# Reading a nanobody interface, mutation by mutation

The target, an amino acid adenylation domain protein from Gammaproteobacteria, or possibly one domain of it: MSNDKAILPSEIEKNIISIWRTVLNNPKVSIQENFFDAGGNSLLMSKVYREIKNKMESPISIVDLFQYPTVQMLSKRISEIHAGKSSSKK

The starting binder, a 124-residue nanobody: QVQLVESGGGLVQAGGSLRLSCAASRRDDSIFARAWFRQAPGKEREFVAKIGLVFGRTTYGDSVKGRFTISRDKGKNTVYLQMDSLKPEDTAVYYCAAGDRATPITRPSDYDYWGQGTQVTVSS

Predicted complex (target, then binder):
Amino acid sequence: MSNDKAILPSEIEKNIISIWRTVLNNPKVSIQENFFDAGGNSLLMSKVYREIKNKMESPISIVDLFQYPTVQMLSKRISEIHAGKSSSKK
Amino acid sequence: QVQLVESGGGLVQAGGSLRLSCAASRRDDSIFARAWFRQAPGKEREFVAKIGLVFGRTTYGDSVKGRFTISRDKGKNTVYLQMDSLKPEDTAVYYCAAGDRATPITRPSDYDYWGQGTQVTVSS
């Protein structure tokens, strides 16, 4: 089975930053800013989580959002999940 | 505002193939899915195929599964519908659509942007 269909983290970043900017009502958020430093809180993170699951068909967990609190880090995590690298969950 | 333009429709003999294109006027990062629907005279718009724009997951209507393939070209903001083994019952106006979620959504009301359609006619 081939992994050549993996999506680069940089391609995912564009979608995640759009969700963050909308949820935070802040068009200036960068991919390197920590969610909580950019005005986020746990309620807004729950909203981001639901948006990612519904808009992107991504099977992330709410824990992933806390562990990877920048757009850049979260996008890399999501890319790994969809490429099948989450086998470490065993 | 995104504008969608279909092309590639035409007249084709049964058993033939046709490829439709749907170009978007610009990239819009709030759009997460593109889809094809079709409408024959006197019928409701019927779901044909959907592609999620992040991971490329596809969903097909039962009547076209195995014969039609949806795909995309991210660089051109363009989605394609490859239609093989065409039947007279595939005759319809084909519409492309775009929406803000990739969860398998097959109803026309789930999509925010629509093209004006391209006619496909399959003769026996």

Numbering runs sequentially along each chain and follows no antibody scheme. Target residues are always marked as such, and all others belong to the binder.

The site combines a largely nonpolar patch, formed by target I7, I12, M56 and I78, with a polar stretch around target N54, K55, E57 and S58, where a helix gives way to a loop. At the start, F55 in CDR2 covers the patch, F32 in CDR1 lies against target N15, K55 and M56, and K50 forms a salt bridge with target E57. CDR3 hydrogen-bonds to the backbone of target N54 and K55.

All structures and binding outcomes here are computed predictions, not measurements. Each step is compared with the parent sequence, the best design up to that point.

## Step 1: F32W/F55E

F32 touches target N15, K55 and M56, while F55 rests against target I7, I12, M56, S58, I78 and H82. Does enlarging the first ring and replacing the second with an acid hurt binding?

Yes, predicted binding suffers greatly, and the parent sequence stays. The variant has no reliable pose. A charge on the nonpolar patch may be costly, but the two mutations cannot be separated here.

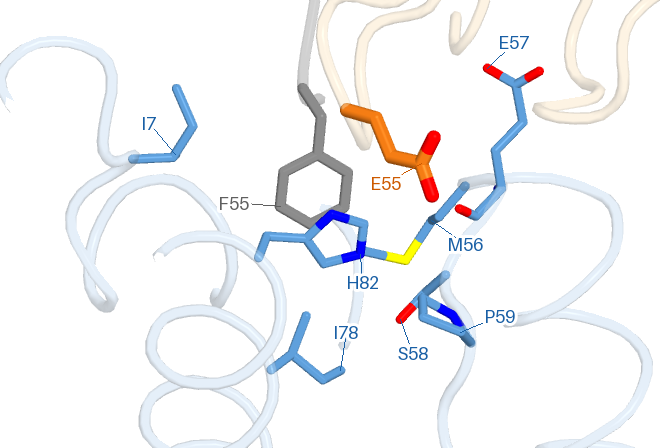
F55E laid onto the earlier design's pose near target I7, M56, I78 and H82, with the old side chain gray, the new one orange and target residues blue. Here and below, any dashes link polar atoms that lie close in one sampled model; the text goes by what most predictions agree on, which may be fewer bonds.

## Step 2: F55E/R101K

F55 covers the patch, while R101 in CDR3 only grazes target N54 and K55. Which binds more strongly, the parent sequence or a variant with glutamate and lysine at these positions?

The parent sequence is predicted to bind far more strongly and is kept. Again, the variant cannot be placed with confidence. Since R101K preserves the charge at a marginal contact, losing the aromatic ring is the likelier cause.

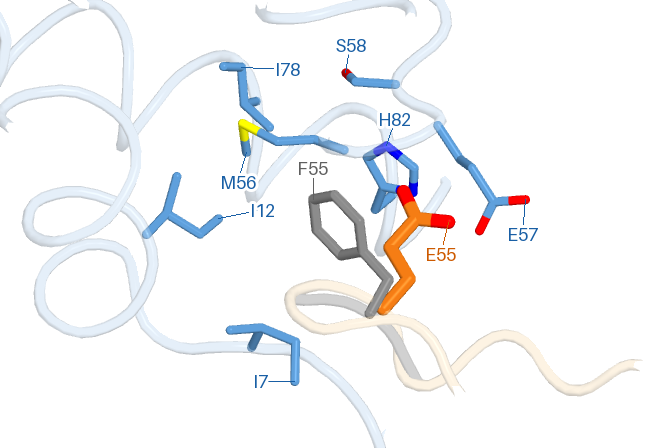
F55E laid onto the earlier design's pose beside target I7, I12, M56 and I78.

## Step 3: F32W/I105V

F32 lies against target N15, K55 and M56, whereas I105 in CDR3 makes no lasting contact. Can you tell whether a larger ring at 32 and a smaller side chain at 105 damage the interface?

They likely benefit predicted binding, and the variant becomes the parent sequence. W32 keeps the old contacts and also reaches target I19, although A102 loses a backbone hydrogen bond to target K55, and T103 one to target N54. The broader indole plausibly covers this surface better, but I105V could contribute indirectly.

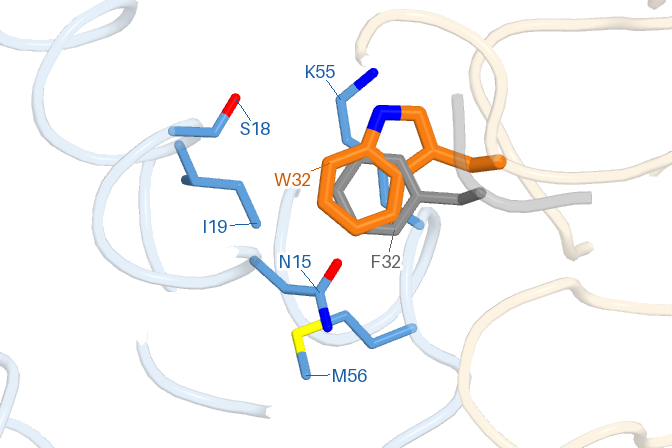
F32W among target N15, I19, K55 and M56.

## Step 4: W32F/R101S/A102S/P104R

W32 touches target N15, I19, K55 and M56. In CDR3, R101 leans on target N54, A102 bonds to that residue's backbone and touches target E57, and P104 has no stable partner. Is restoring phenylalanine while rewriting this loop deleterious?

Yes, it is predicted to be strongly deleterious, so nothing carries forward. Yet F32 keeps the same neighbours, S101 hydrogen-bonds to the backbone of target N54, and S102 bonds to target K55 and E57. T103 does lose touch with target E57, but the contacts do not explain so large a drop.

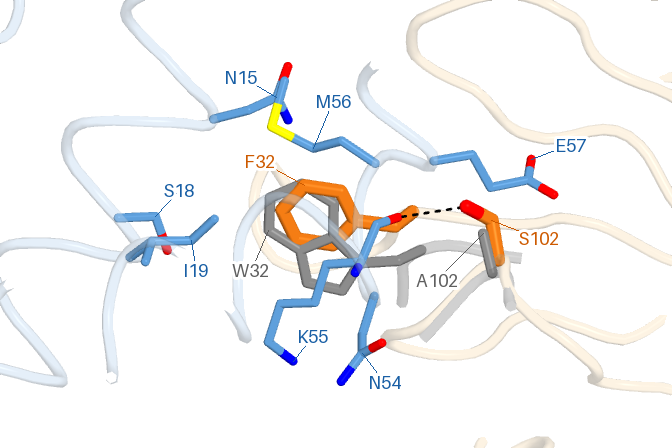
W32F and A102S with target N15, I19, K55, M56 and E57.

## Step 5: F55E/R101K

With W32 and V105 in place, F55 still covers the patch and R101 rests on target N54. Had this binder carried glutamate and lysine there, would it have held on more firmly?

No, it is expected to hold far less firmly, and the parent sequence stands. No dependable pose emerges, so the mutations of step 3 appear insufficient to accommodate this pair.

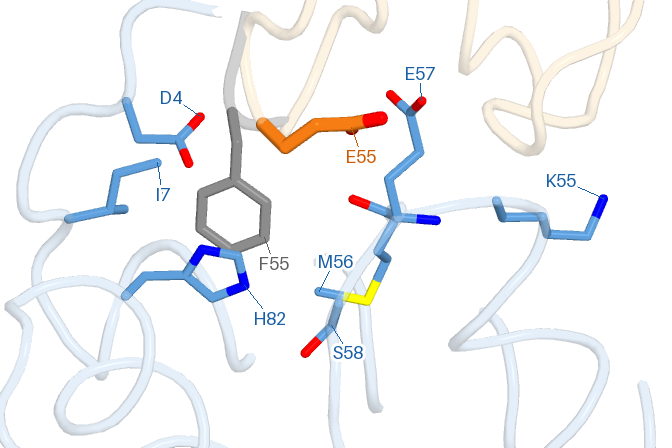
F55E laid onto the earlier design's pose near target I7, M56, E57, S58 and H82.

## Step 6: F55E/T103R

F55 sits on the patch, while T103 in CDR3 shares a backbone hydrogen bond with target N54 and touches target N54 and E57. Does an acid at 55 together with an arginine at 103 hurt binding?

Yes, computed binding falls sharply, and the pair is dropped. The pose is too uncertain to show new contacts, though the resemblance to earlier F55E variants points toward that mutation.

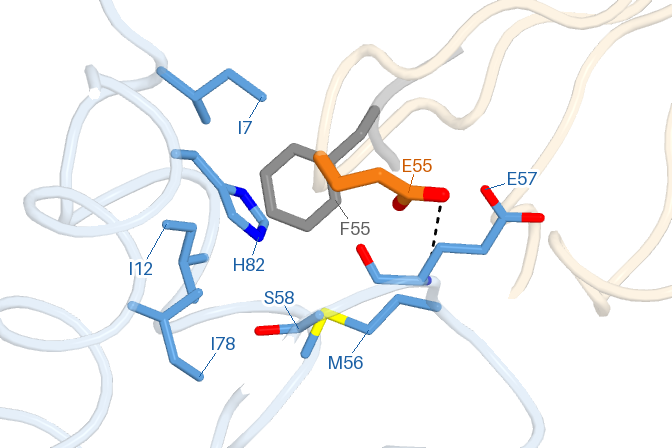
F55E with target I7, I12, M56, I78 and H82.

## Step 7: T103R/P104R

T103 contacts target N54 and E57, and its neighbour P104 has no consistent contact. Rank a variant with arginine at both positions against the parent sequence: which binds more strongly?

The variant appears stronger in the prediction and becomes the parent sequence. R103 no longer touches target E57, but it keeps the backbone bond to target N54 and gains further hydrogen bonding to that residue. Arginine's long, hydrogen-donating side chain may suit this polar helix end. R104 finds no steady partner, although removing proline could alter the loop, so the credit belongs to the pair.

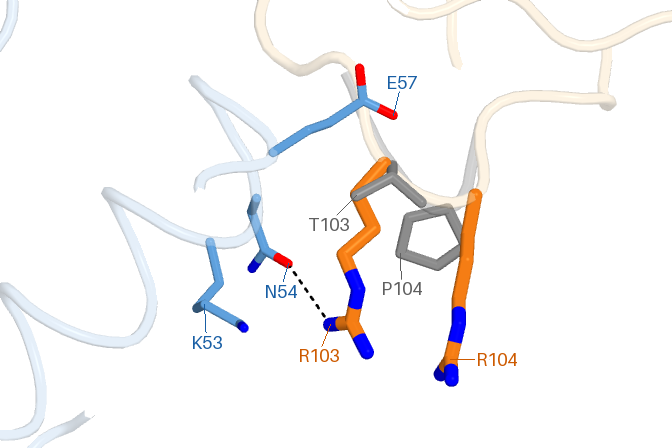
T103R and P104R beside target K53, N54 and E57.

## Step 8: F55E/R101K

F55 now touches target I7, M56, S58, I78 and H82, and R101 lies against target N54 and K55. Is the glutamate and lysine pair deleterious in this setting?

Yes, modelled binding is weaker, and the parent sequence remains. In a shifted pose, E55 hydrogen-bonds to the backbone of target E57 and S58 and to the side chains of target S58 and H82. However, it gives up target I7 and I78 and sits near the like charge of target E57. K101 touches only target K55, and V54, R57 and A102 each lose an interaction. These costs may outweigh the new bonds.

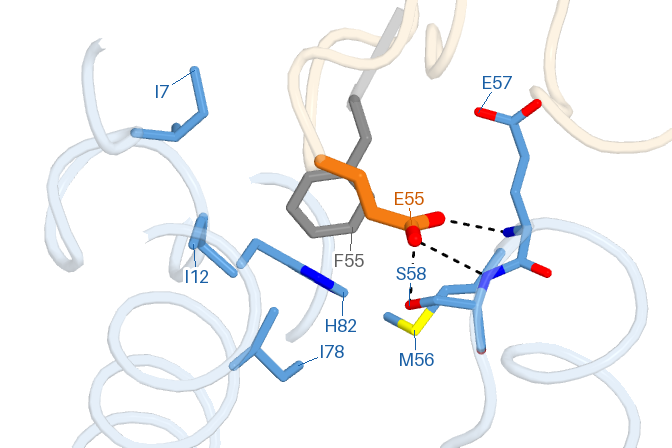
F55E with target M56, E57, S58 and H82.

## Step 9: V54P/D100G

V54 in CDR2 touches target M56, and D100 in CDR3 makes a backbone hydrogen bond to target K55. Would you expect proline and glycine here to damage the interface?

Yes, predicted binding likely suffers badly, and neither is kept. The pose moves, with P54 touching target N15 and M56, G100 scarcely reaching target K55, and R101 leaving target N54. Proline restricts a backbone and glycine loosens it, so either could disturb its loop.

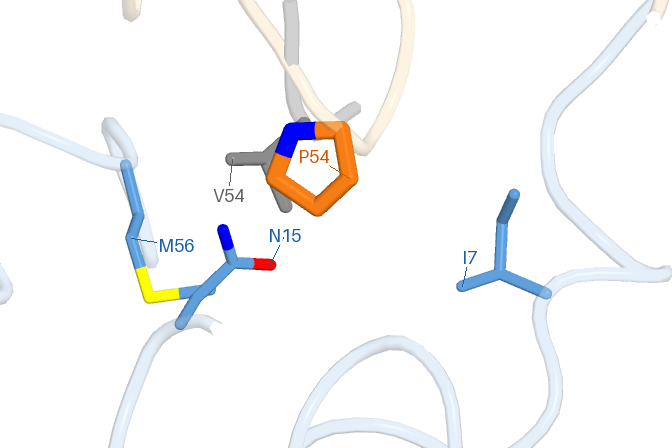
V54P near target I7, N15 and M56.

## Step 10: V54A/F55D

V54 and F55 both touch target M56, with F55 extending to target I7, S58, I78 and H82. Had they been alanine and aspartate, would the binder have gripped more firmly?

No, the computed grip is far weaker, and the parent sequence is unchanged. There is no trustworthy pose to inspect. Shrinking adjacent nonpolar side chains while adding a charge probably leaves the patch poorly covered.

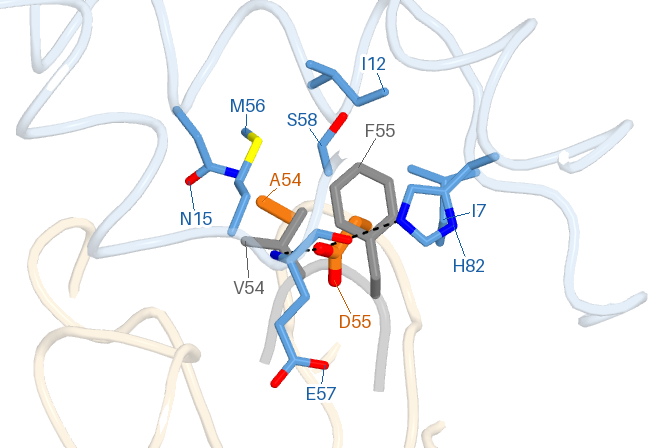
V54A and F55D with target I7, I12, N15, M56 and H82.

## Step 11: F55Y/R57T

F55 covers the patch, while R57, also in CDR2, lies along target E57 and hydrogen-bonds to its backbone. Does adding a hydroxyl to the ring and shortening 57 to threonine hurt binding?

Yes, the predicted loss is large, and the variant is set aside. Y55 gains a hydrogen bond to target S58 but loses target I7. T57 still touches target E57 without the backbone bond. Either loss could contribute.

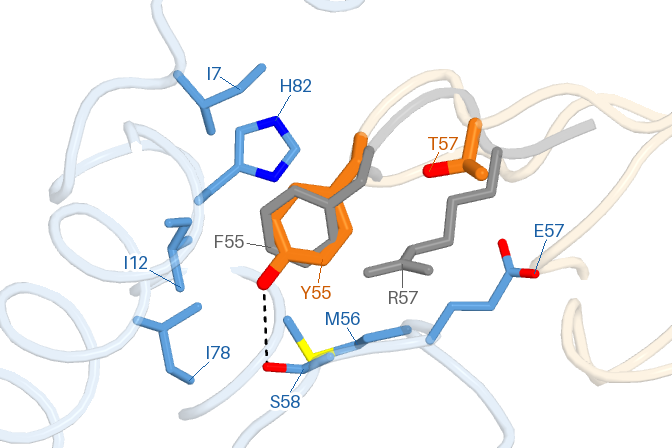
F55Y and R57T with target I7, M56, E57 and S58.

## Step 12: G52K/R101N

G52 in CDR2 just brushes target E57, and R101 contacts target N54 and K55. With lysine at 52 and asparagine at 101, which is stronger, the variant or the parent sequence?

The parent sequence is predicted to be much stronger and stays. The variant has no convincing pose, so contacts cannot explain the result. Lysine might look attractive near target E57, but there may be no room for it.

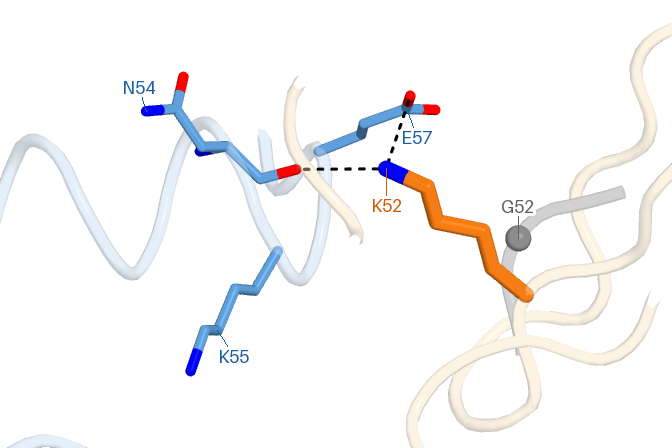
G52K near target N54, K55 and E57.

## Step 13: V54A/F55Y

V54 rests on target M56, next to F55 on the patch. Can you say whether alanine and tyrosine in their places damage the interface?

They likely do: modelled binding declines, and the pair is not retained. A54 still touches target M56, and Y55 keeps the ring's neighbours while adding contact with target E57 and a hydrogen bond to target S58. Elsewhere, R101 loses target N54. These contacts explain little, though partly burying a hydroxyl may carry a cost.

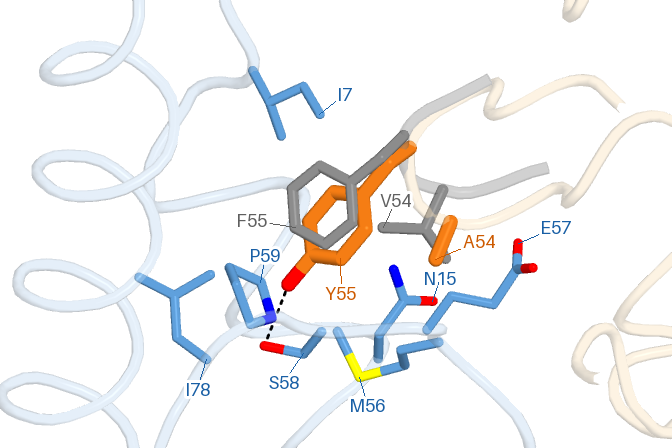
V54A and F55Y with target I7, M56, E57, S58 and I78.

## Step 14: W32F/R34M

W32 spans target N15, I19, K55 and M56, while R34, also in CDR1, has no persistent target contact. Is replacing them with phenylalanine and methionine deleterious?

Yes, it is deleterious to predicted binding, so W32 and R34 stay. F32 loses target I19, although D100 gains a salt bridge and A102 a backbone bond to target K55. This fits a preference for the larger ring, but R34M may also matter.

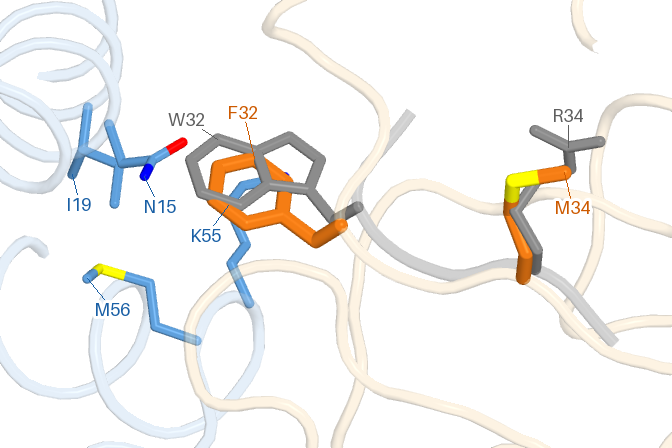
W32F and R34M with target N15, I19, K55 and M56.

## Step 15: A33V/F55E/R57I/R101K

A33 in CDR1 makes no regular target contact. F55 covers the patch, R57 bonds to the backbone of target E57, and R101 touches target N54 and K55. Had the binder carried all four mutations, would it have held on more firmly?

Yes, it is predicted to hold more firmly, and it becomes the parent sequence. The pose shifts. E55 touches target M56, E57, S58 and H82 and hydrogen-bonds to the backbone of target E57 and S58. I57 lies against target E57, K101 retains target N54 and K55, and R27 and D29 reach target K14. V54 loses target M56, and A102 loses target N54 and E57.

Step 8 puts F55E/R101K into the same parent sequence, so adding A33V/R57I is what reverses the outcome. E55 no longer sits close to the charge of target E57, which may let its backbone bonds pay off. The separate roles of V33 and I57 remain unknown.

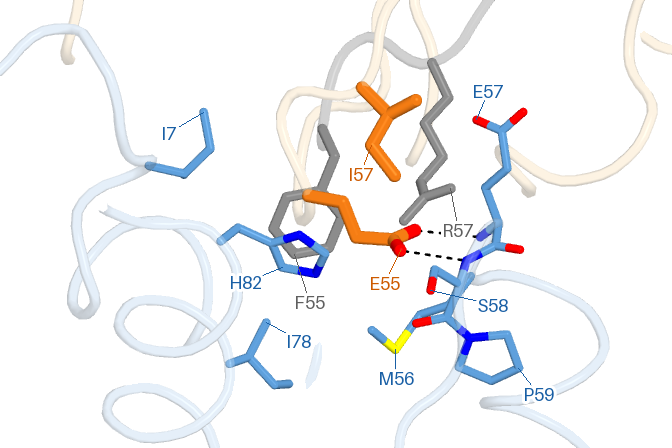
F55E and R57I with target M56, E57, S58 and H82.

## Step 16: T58A/D100L

T58 in CDR2 has no steady partner on the target, while D100 bonds through its backbone to target K55. Does making both side chains nonpolar hurt binding?

Yes, computed binding weakens, and the parent sequence is kept. L100 preserves the backbone bond, but contacts around target E57 rearrange. R103 gains a salt bridge to it, while K50 loses its own and E55 loses its contact and backbone bond there. That exchange may be unfavourable, though it cannot be assigned to either mutation.

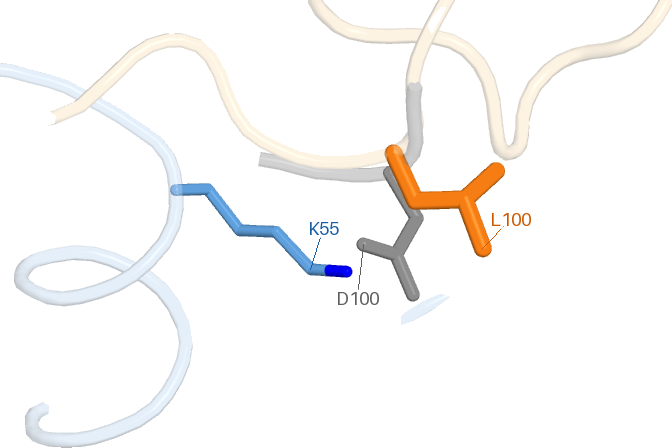
D100L beside target K55.

## The resulting design

The best design overall comes from step 15: QVQLVESGGGLVQAGGSLRLSCAASRRDDSIWVRAWFRQAPGKEREFVAKIGLVEGITTYGDSVKGRFTISRDKGKNTVYLQMDSLKPEDTAVYYCAAGDKARRVTRPSDYDYWGQGTQVTVSS

It carries F32W/A33V/F55E/R57I/R101K/T103R/P104R/I105V. It is predicted to bind far better than the start, and its interface is modelled with confidence.

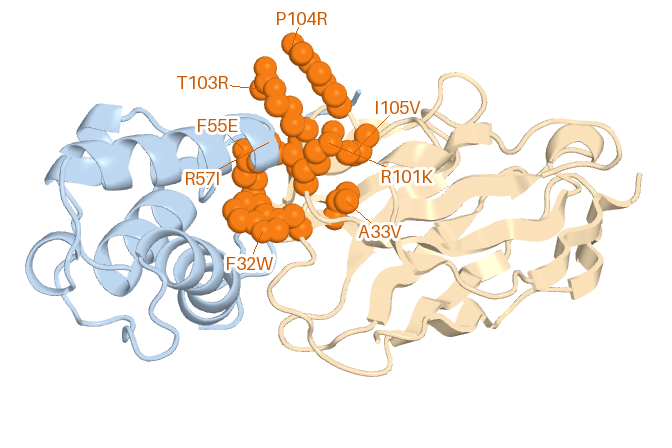
The whole final complex, with the target pale blue, the binder pale orange and side chains that differ from the start as orange spheres.

## What this target wants from a binder

In CDR1, the predictions favor designs with tryptophan at 32, spanning target N15, I19, K55 and M56. Polar contacts support it in the final model: R27 forms a salt bridge with target E11, and R27 and the backbones of D29 and I31 hydrogen-bond to target N15.

In CDR2, the preferred side chain at 55 depends on its company. Phenylalanine suits the nonpolar patch. Glutamate can engage the backbone of target E57 and S58 instead, but comes out ahead only in the design that also gains V33 and I57. K50 supplies a positive partner for target E57.

In CDR3, the predictions favor backbone hydrogen bonds from 100 and 102 to the helix end at target N54 and K55, a long basic side chain at 101, and the arginine pair at 103 and 104.

They argue against an unsupported acid or a tyrosine at 55, and against the combinations that replace G52, V54 or D100 or shorten 101 to serine or asparagine. Because every step combines mutations, these preferences are inferences. Added hydrogen bonds alone are a poor guide here, since several variants gain them and still lose predicted binding strength.